# Designing a nanobody against ketohydroxyglutarate aldolase

The surface this nanobody covers on ketohydroxyglutarate aldolase from Planctomycetia is mostly helical, with small alanines set among longer, often charged side chains.

Target: MAEPMKVIVTLDDKHVPEIEQIAAQCEAAGMKVMSQLEMLGQITGDVDPKLQAALREIPGVLSVEESKDVQL

Starting nanobody: QVQLVESGGGLVQAGGSLRLSCAASGFTVSGNINRWYRQAPGKEREWVAAISLYSGRTYYADSVKGRFTISRDNAKNTVYLQMNSLKPEDTAVYYCNVLVIRDSGSVDNYWGQGTQVTVSA

Here is the predicted structure of the unmutated complex.
Amino acid sequence: MAEPMKVIVTLDDKHVPEIEQIAAQCEAAGMKVMSQLEMLGQITGDVDPKLQAALREIPGVLSVEESKDVQL
Amino acid sequence: QVQLVESGGGLVQAGGSLRLSCAASGFTVSGNINRWYRQAPGKEREWVAAISLYSGRTYYADSVKGRFTISRDNAKNTVYLQMNSLKPEDTAVYYCNVLVIRDSGSVDNYWGQGTQVTVSA
């Protein structure tokens, strides 16, 4: 019963240089990471909605928001 | 009540090994997200390693990849950090951490008290 949610994880400015390591922490928390947007300080991907809150507990994460990206 | 107790720290010479333990009570380690962090004096706390909730896959910071191994023993309800090829730069207080995901959807974030690791040149 997997209903993944598309999310955007935004990093604070201090942690943008560590985006690769933060993406690994997101994967450990259950996120399937699809892109790392270094210029924006953002990591995008899919996550089980019940695990979304765990992403916010990764140091360096400023926010976790649902993506409304409807592209095919 | 959730409690995490780290042990196994100490003084070791560069190139040596230590195994850290994080004994958990009040929850099982195998249902939650288990992480290790470290903090050197005057620096921010730094992520070291994690075990994935679902797959059991392990993840490591670049600075420790190939030298450190996170594992868990469900029968003992304990998470380990095997540290090999230690460097003076690894000197820090090491903290285990668990993210407990509740049925309500909330997440509780628990930290141990820490164990000191000191690596002499």
């Amino acid at each position: 019963m997997a209903e993944p949610m598309k999310v955007i994880v935004t990093l604070d400015d201090k942690h943008v240089p560590e985006i690769e390591q933060i993406a690994a922490q997101c994967e450990a928390a259950g996120m399937k990471v699809m892109s790392q947007l270094e210029m924006l300080g953002q990591i995008t991907g899919d996550v089980d909605p019940k695990l979304q809150a765990a992403l916010r507990e990764i140091p360096g994460v400023l926010s976790v928001e649902e993506s409304k990206d409807v592209q095919l | 009540q959730v409690q995490l107790v780290e042990s196994g720290g100490g003084l070791v010479q560069a190139g040596g090994s230590l195994r850290l333990s994080c004994a958990a009570s009040g929850f099982t380690v195998s249902g939650n997200i288990n992480r290790w962090y470290r903090q050197a004096p005057g620096k921010e706390r730094e992520w070291v390693a994690a075990i994935s909730l679902y797959s059991g896959r392990t993840y490591y910071a670049d600075s420790v990849k190939g030298r450190f191994t996170i594992s868990r023993d469900n029968a003992k309800n304990t998470v380990y950090l095997q540290m090999n090829s230690l460097k003076p730069e690894d000197t820090a207080v090491y903290y285990c951490n668990v993210l407990v995901i509740r049925d309500s959807g909330s997440v509780d974030n628990y930290w141990g008290q820490g164990t000191q690791v000191t690596v002499s040149a």

Numbering is sequential along each chain, with no antibody scheme applied. All structures and shifts in binding are computed, and none has been checked by experiment. Each round changes the incumbent, the best design so far.

## Round 1

Problem: What's the likely effect of R35->W and L53->F?

Solution: Likely no real change, so the incumbent stays. In CDR1, tryptophan trades arginine's hydrogen bond to the target's E57 backbone for packing against target Q25 and A28. In CDR2, phenylalanine loses leucine's contact with target L51. Gains and losses may cancel.

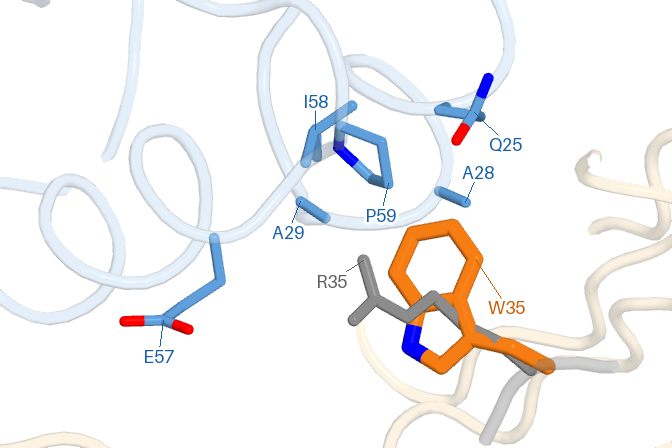
R35->W near target Q25, A28 and E57, with the old side chain gray, the new one orange and target residues blue. Each close-up shows one of several predicted models, with close polar atoms joined by dashes; the discussion ignores those that don't recur across predictions.

## Round 2

Problem: Do L53->G and Y54->A leave binding intact?

Solution: No, they are predicted to impair it. Both original CDR2 side chains rest on target L51, and the variant cannot be placed reliably. Trimming both probably removes too much hydrophobic cover.

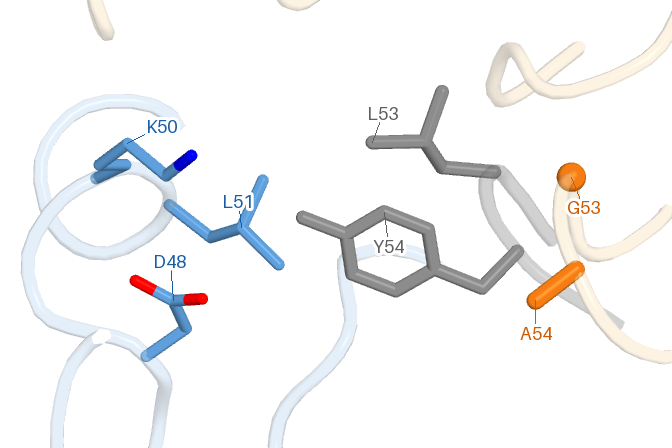
L53->G and Y54->A near target K50 and L51.

## Round 3

Problem: Following S52->G and L99->I, how does the binder compare with the incumbent?

Solution: It is predicted to bind comparably, and the incumbent stays. Contacts loosen between CDR2 position 52 and target A28, and between CDR3 position 99 and target E57. Binder R35 loses its hydrogen bond, but binder Y54 reaches target G30, perhaps compensating.

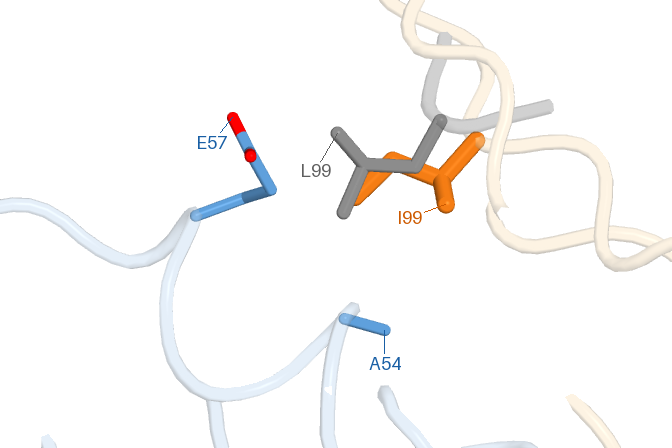
L99->I near target A54 and E57.

## Round 4

Problem: Is the variant with R35->Y and G105->E predicted to strengthen or weaken binding?

Solution: Predicted to strengthen it greatly, making this the incumbent. Tyrosine gives up the bond to target E57 but both packs against target Q25 and hydrogen-bonds to its backbone. CDR3 position 105 only grazes target A53 before and after, so tyrosine is the likelier cause, though it is not isolated.

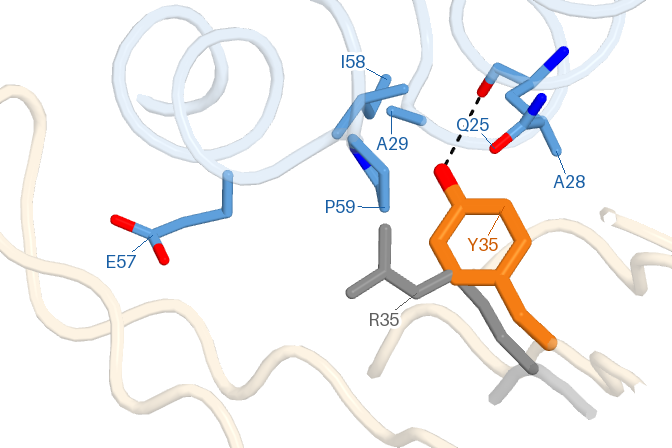
R35->Y near target Q25, A28 and E57.

## Round 5

Problem: What's the likely effect of Y35->R and I101->L?

Solution: Likely a large loss in binding, with no dependable pose. Restoring arginine removes tyrosine's hold on target Q25, while leucine reshapes a CDR3 side chain that lies against target L51. Either could contribute.

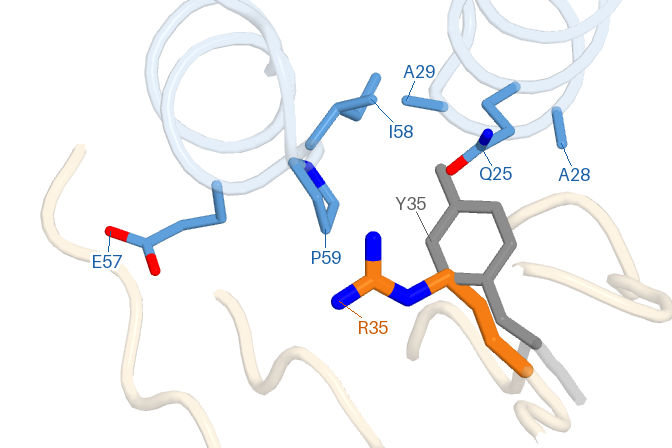
Y35->R near target Q25, A28 and E57.

## Round 6

Problem: Do L99->I, S104->T and N109->R leave binding intact?

Solution: No, predicted binding suffers. Within CDR3, position 99 still meets target A54 and E57, and position 104 still meets target K50. Arginine replaces asparagine's hydrogen bond to target E57 with one to its backbone and reaches target P59. Binder E44 stops packing on target K14, but these modest shifts do not clearly explain the loss.

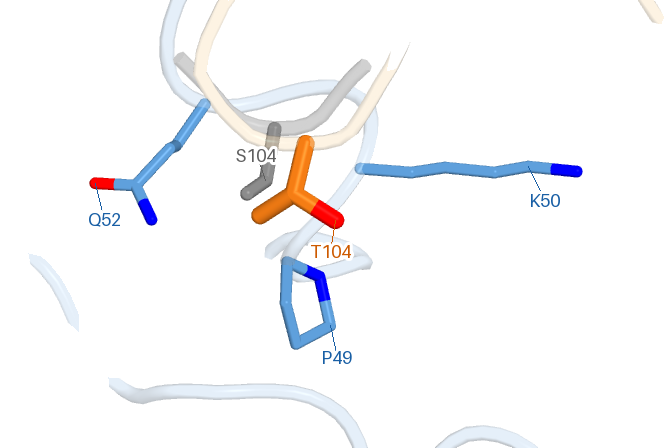
S104->T near target P49, K50 and Q52.

## Round 7

Problem: Following Y35->H and S104->M, how does the binder compare with the incumbent?

Solution: It is predicted to bind far worse, and its placement is uncertain. Histidine may be too short to copy tyrosine's bond to the target's Q25 backbone, and methionine adds bulk where serine meets target K50.

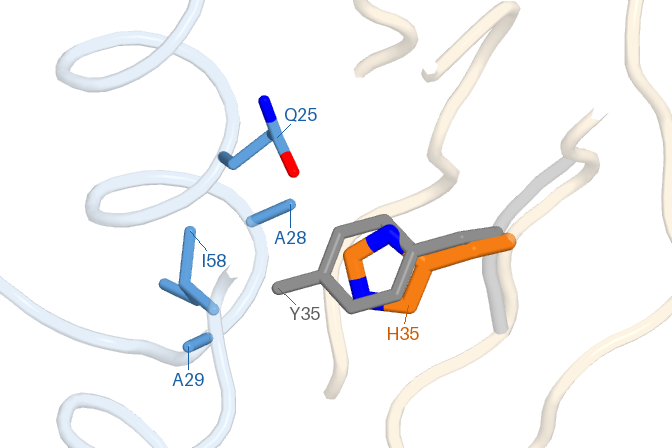
Y35->H near target Q25 and A28.

## Round 8

Problem: Is the variant with I33->D and R57->M predicted to strengthen or weaken binding?

Solution: Predicted to weaken it sharply, leaving no reliable pose. In CDR1, I33 lies against target A29, whereas CDR2's R57 has no stable contact. A carboxylate beside the alanine's nonpolar methyl group is the more plausible cost.

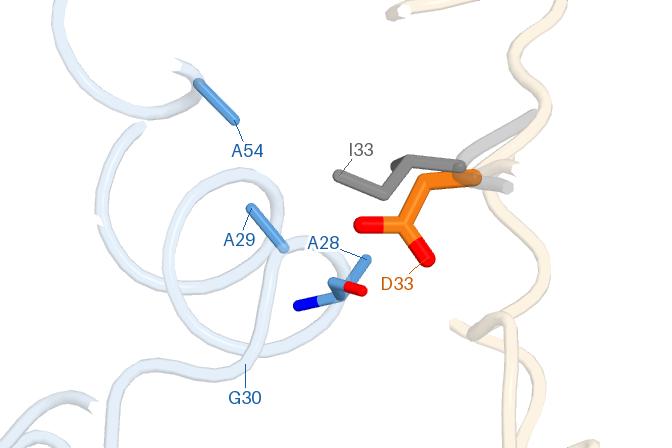
I33->D, overlaid on the earlier design's pose, near target A28 and A29.

## Round 9

Problem: What's the likely effect of I33->R and S52->G?

Solution: Likely a loss in binding. Arginine keeps isoleucine's contact with target A29, bonds to that residue's backbone and reaches target A54, while glycine largely gives up serine's contact with target A28. Partly burying a charge among alanines may outweigh the added contacts.

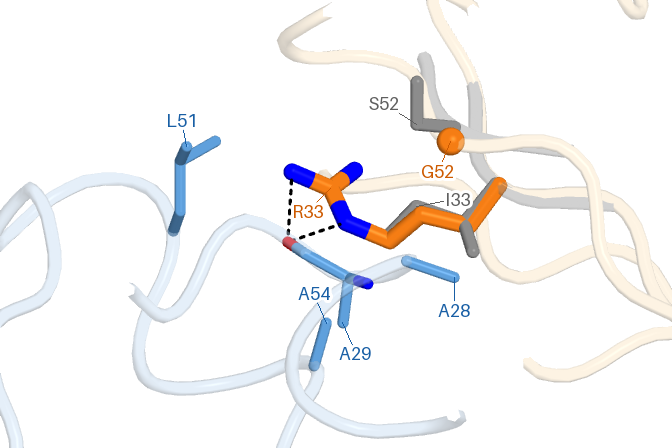
I33->R and S52->G near target A28, A29 and A54.

## Round 10

Problem: Do S104->N and V107->P leave binding intact?

Solution: No, they are predicted to impair it severely, and no trustworthy pose emerges. Serine sits against target K50, and valine against target A53, A54 and E57. Proline restricts the backbone and could distort this stretch of CDR3.

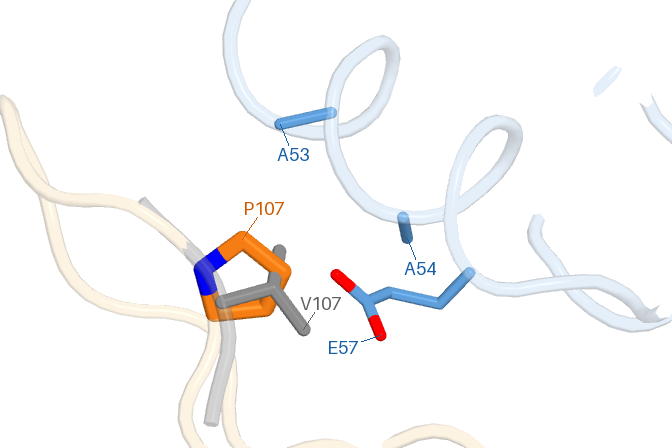
V107->P near target A53, A54 and E57.

## Round 11

Problem: Following Y35->W and Y54->F, how does the binder compare with the incumbent?

Solution: It is predicted to bind much worse. Phenylalanine preserves the contact with target L51, but tryptophan touches target I58 and loses both interactions with target Q25. Tryptophan roughly matches arginine in round 1, so both may lack what tyrosine offers: a ring with a well-placed hydroxyl.

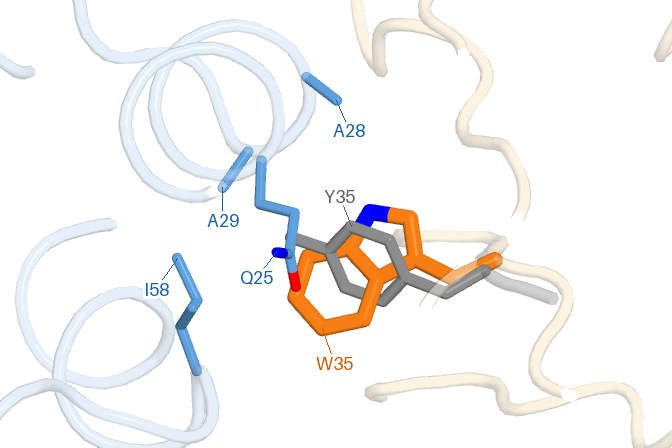
Y35->W near target Q25 and I58.

## Round 12

Problem: Is the variant with Y35->G and L99->D predicted to strengthen or weaken binding?

Solution: Predicted to weaken it greatly, with the pose unresolved. Glycine removes the side chain that holds target Q25. Aspartate replaces a leucine resting on target A54 and E57, and probably repels that glutamate.

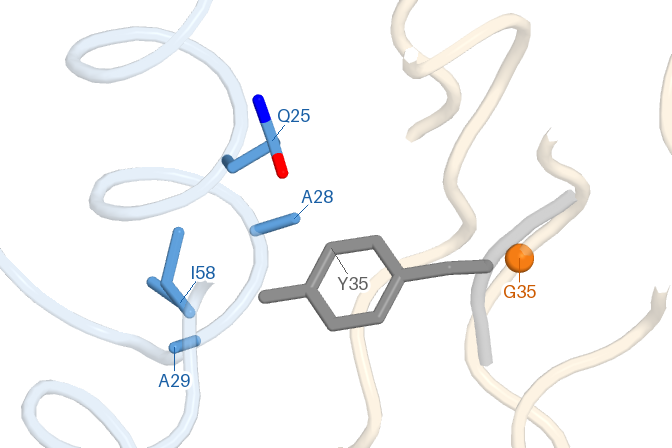
Y35->G, overlaid on the earlier design's pose, near target Q25 and A28.

## Round 13

Problem: What's the likely effect of S30->E and I33->T?

Solution: Likely a gain in binding, and both changes carry forward. Threonine keeps isoleucine's contact with target A29, adds packing on target A28 and hydrogen-bonds to the A28 backbone. Small and uncharged, it seems suited to this alanine patch. CDR1 position 30 has no lasting contact either way, though it may contribute.

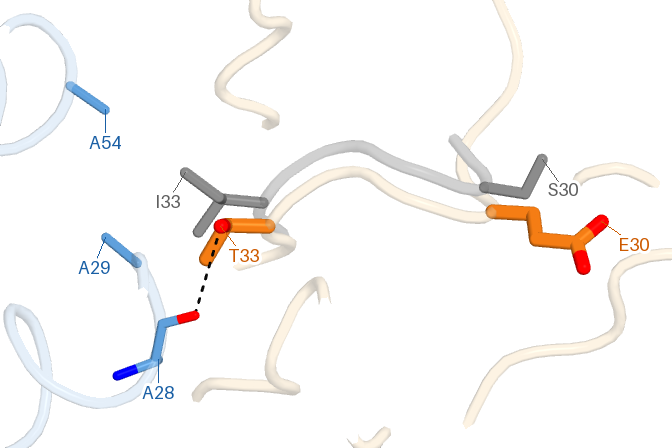
I33->T and S30->E near target A28 and A29.

## Round 14

Problem: Do Y35->G, I101->T and D103->E leave binding intact?

Solution: No, a large loss is predicted. Glycine loses tyrosine's hold on target Q25, probably the main cost. Threonine still meets target L51, while CDR3 position 103 loses its faint contact with target K50. New packing by binder E105 on target P49 and K50 does not compensate.

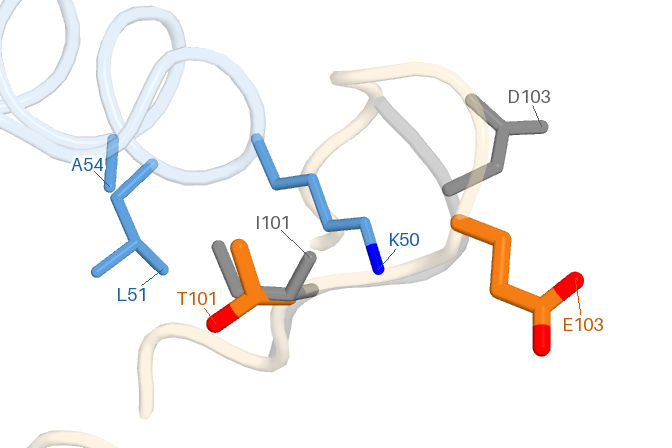
I101->T and D103->E near target K50 and L51.

## Round 15

Problem: Following G31->D, L53->A and S55->D, how does the binder compare with the incumbent?

Solution: It is predicted to bind better and becomes the incumbent. Position 53 gives up packing on target A29 and L51 and a backbone hydrogen bond with target A28. CDR2's new D55 only brushes target E27, and CDR1 position 31 still has no stable contact. Binder Y35 gains target A28, and binder Y54 gains target A29 as binder T33 loses it. The smaller alanine may let the tyrosines settle, but the contacts leave the gain largely unexplained.

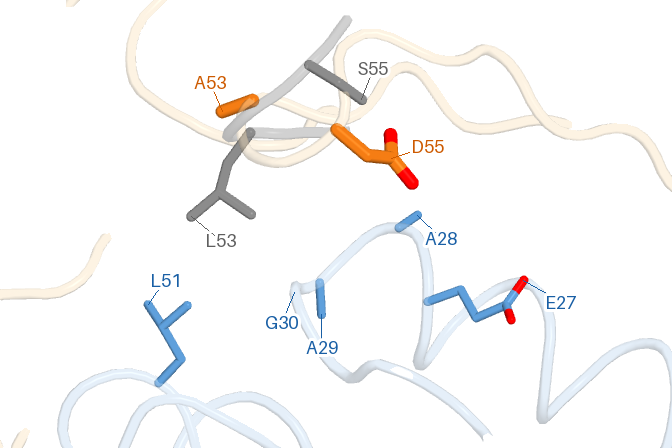
L53->A and S55->D near target E27, A28, A29 and L51.

## Round 16

Problem: Is the variant with Y54->T and Y59->D predicted to strengthen or weaken binding?

Solution: Predicted to weaken it sharply, with no settled pose. In CDR2, Y54 covers target A29, G30 and L51, and Y59 covers target A24, E27 and A28. Short polar side chains probably cannot replace these rings, and aspartate may also repel target E27.

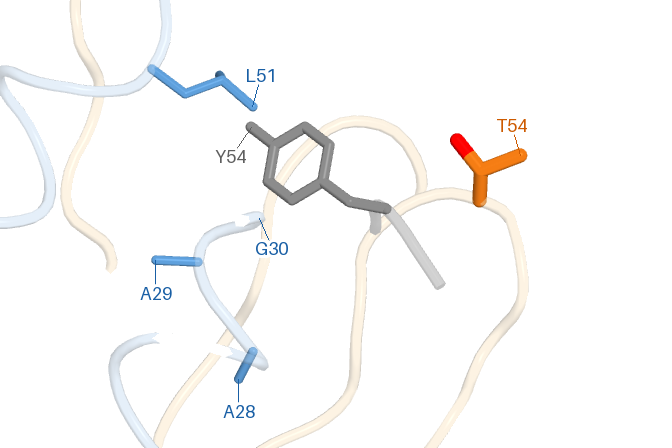
Y54->T, overlaid on the earlier design's pose, near target A29, G30 and L51.

## Round 17

Problem: What's the likely effect of N34->M and L99->K?

Solution: Likely a gain in binding, giving a new incumbent. Lysine retains leucine's contacts with target A54 and E57 and extends to target I58, while binder I101 gains target A54. The positive charge may suit target E57, although no salt bridge appears. CDR1 position 34 makes no stable contact before or after, but an indirect role remains possible.

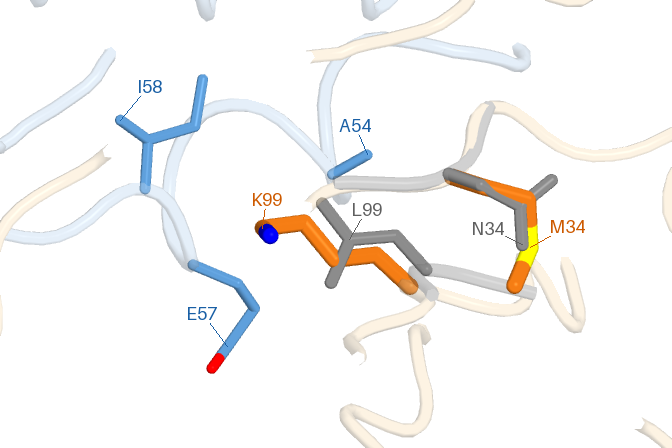
L99->K and N34->M near target A54, E57 and I58.

## Round 18

Problem: Do S52->P, D55->N and V107->T leave binding intact?

Solution: No, they are predicted to impair it heavily. Proline still touches target A28 but lacks serine's hydrogen bond to its backbone, and position 55 loses its light contact with target E27. Threonine keeps valine's contacts and bonds to the target's A54 backbone, while binder K99 loses that alanine. The missing serine bond or a strained CDR2 may be responsible.

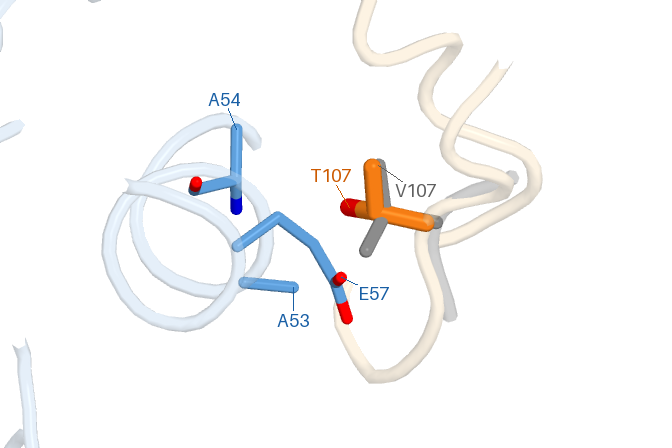
V107->T near target A53, A54 and E57.

## What this target wants

The best design comes from round 17 and is predicted to bind far better than the start. It carries S30->E, G31->D, I33->T, N34->M, R35->Y, L53->A, S55->D, L99->K and G105->E.

Final nanobody: QVQLVESGGGLVQAGGSLRLSCAASGFTVEDNTMYWYRQAPGKEREWVAAISAYDGRTYYADSVKGRFTISRDNAKNTVYLQMNSLKPEDTAVYYCNVKVIRDSESVDNYWGQGTQVTVSA

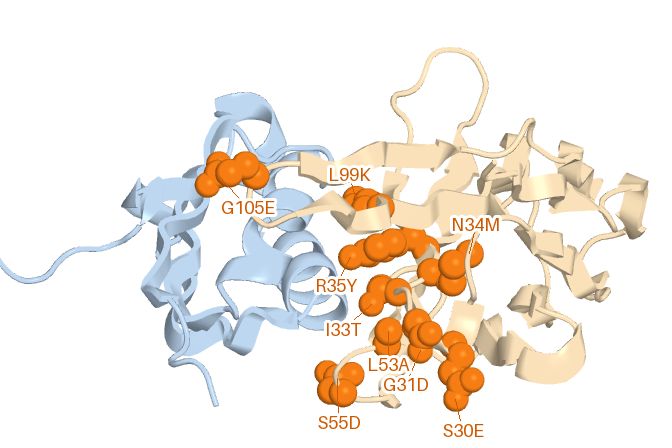
The final complex, with the target pale blue, the binder pale orange and side chains that differ from the start as orange spheres.

The predictions favor hydrogen bonds to the target's backbone, supported by aromatic packing. Tyrosine at binder position 35 holds target Q25, and the binder's small hydroxyl-bearing T33 and S52 bond to target A28. The rings of binder Y54 and Y59 cover the neighboring surface, while position 53 can be small. Framework Y37 and W47, never varied, also meet target Q25, and framework E44 forms a salt bridge with target K14.

In CDR3, the favored design places hydrophobic I101 and V107 against the target's L51, A53 and A54, with long K99 and polar N109 beside target E57.

Since changes come in groups, individual blame is inferred. The predictions argue against replacing binder Y35, putting a charge at position 33 or an acid at 99, introducing proline at 52 or 107, and shrinking Y54 together with L53 or Y59.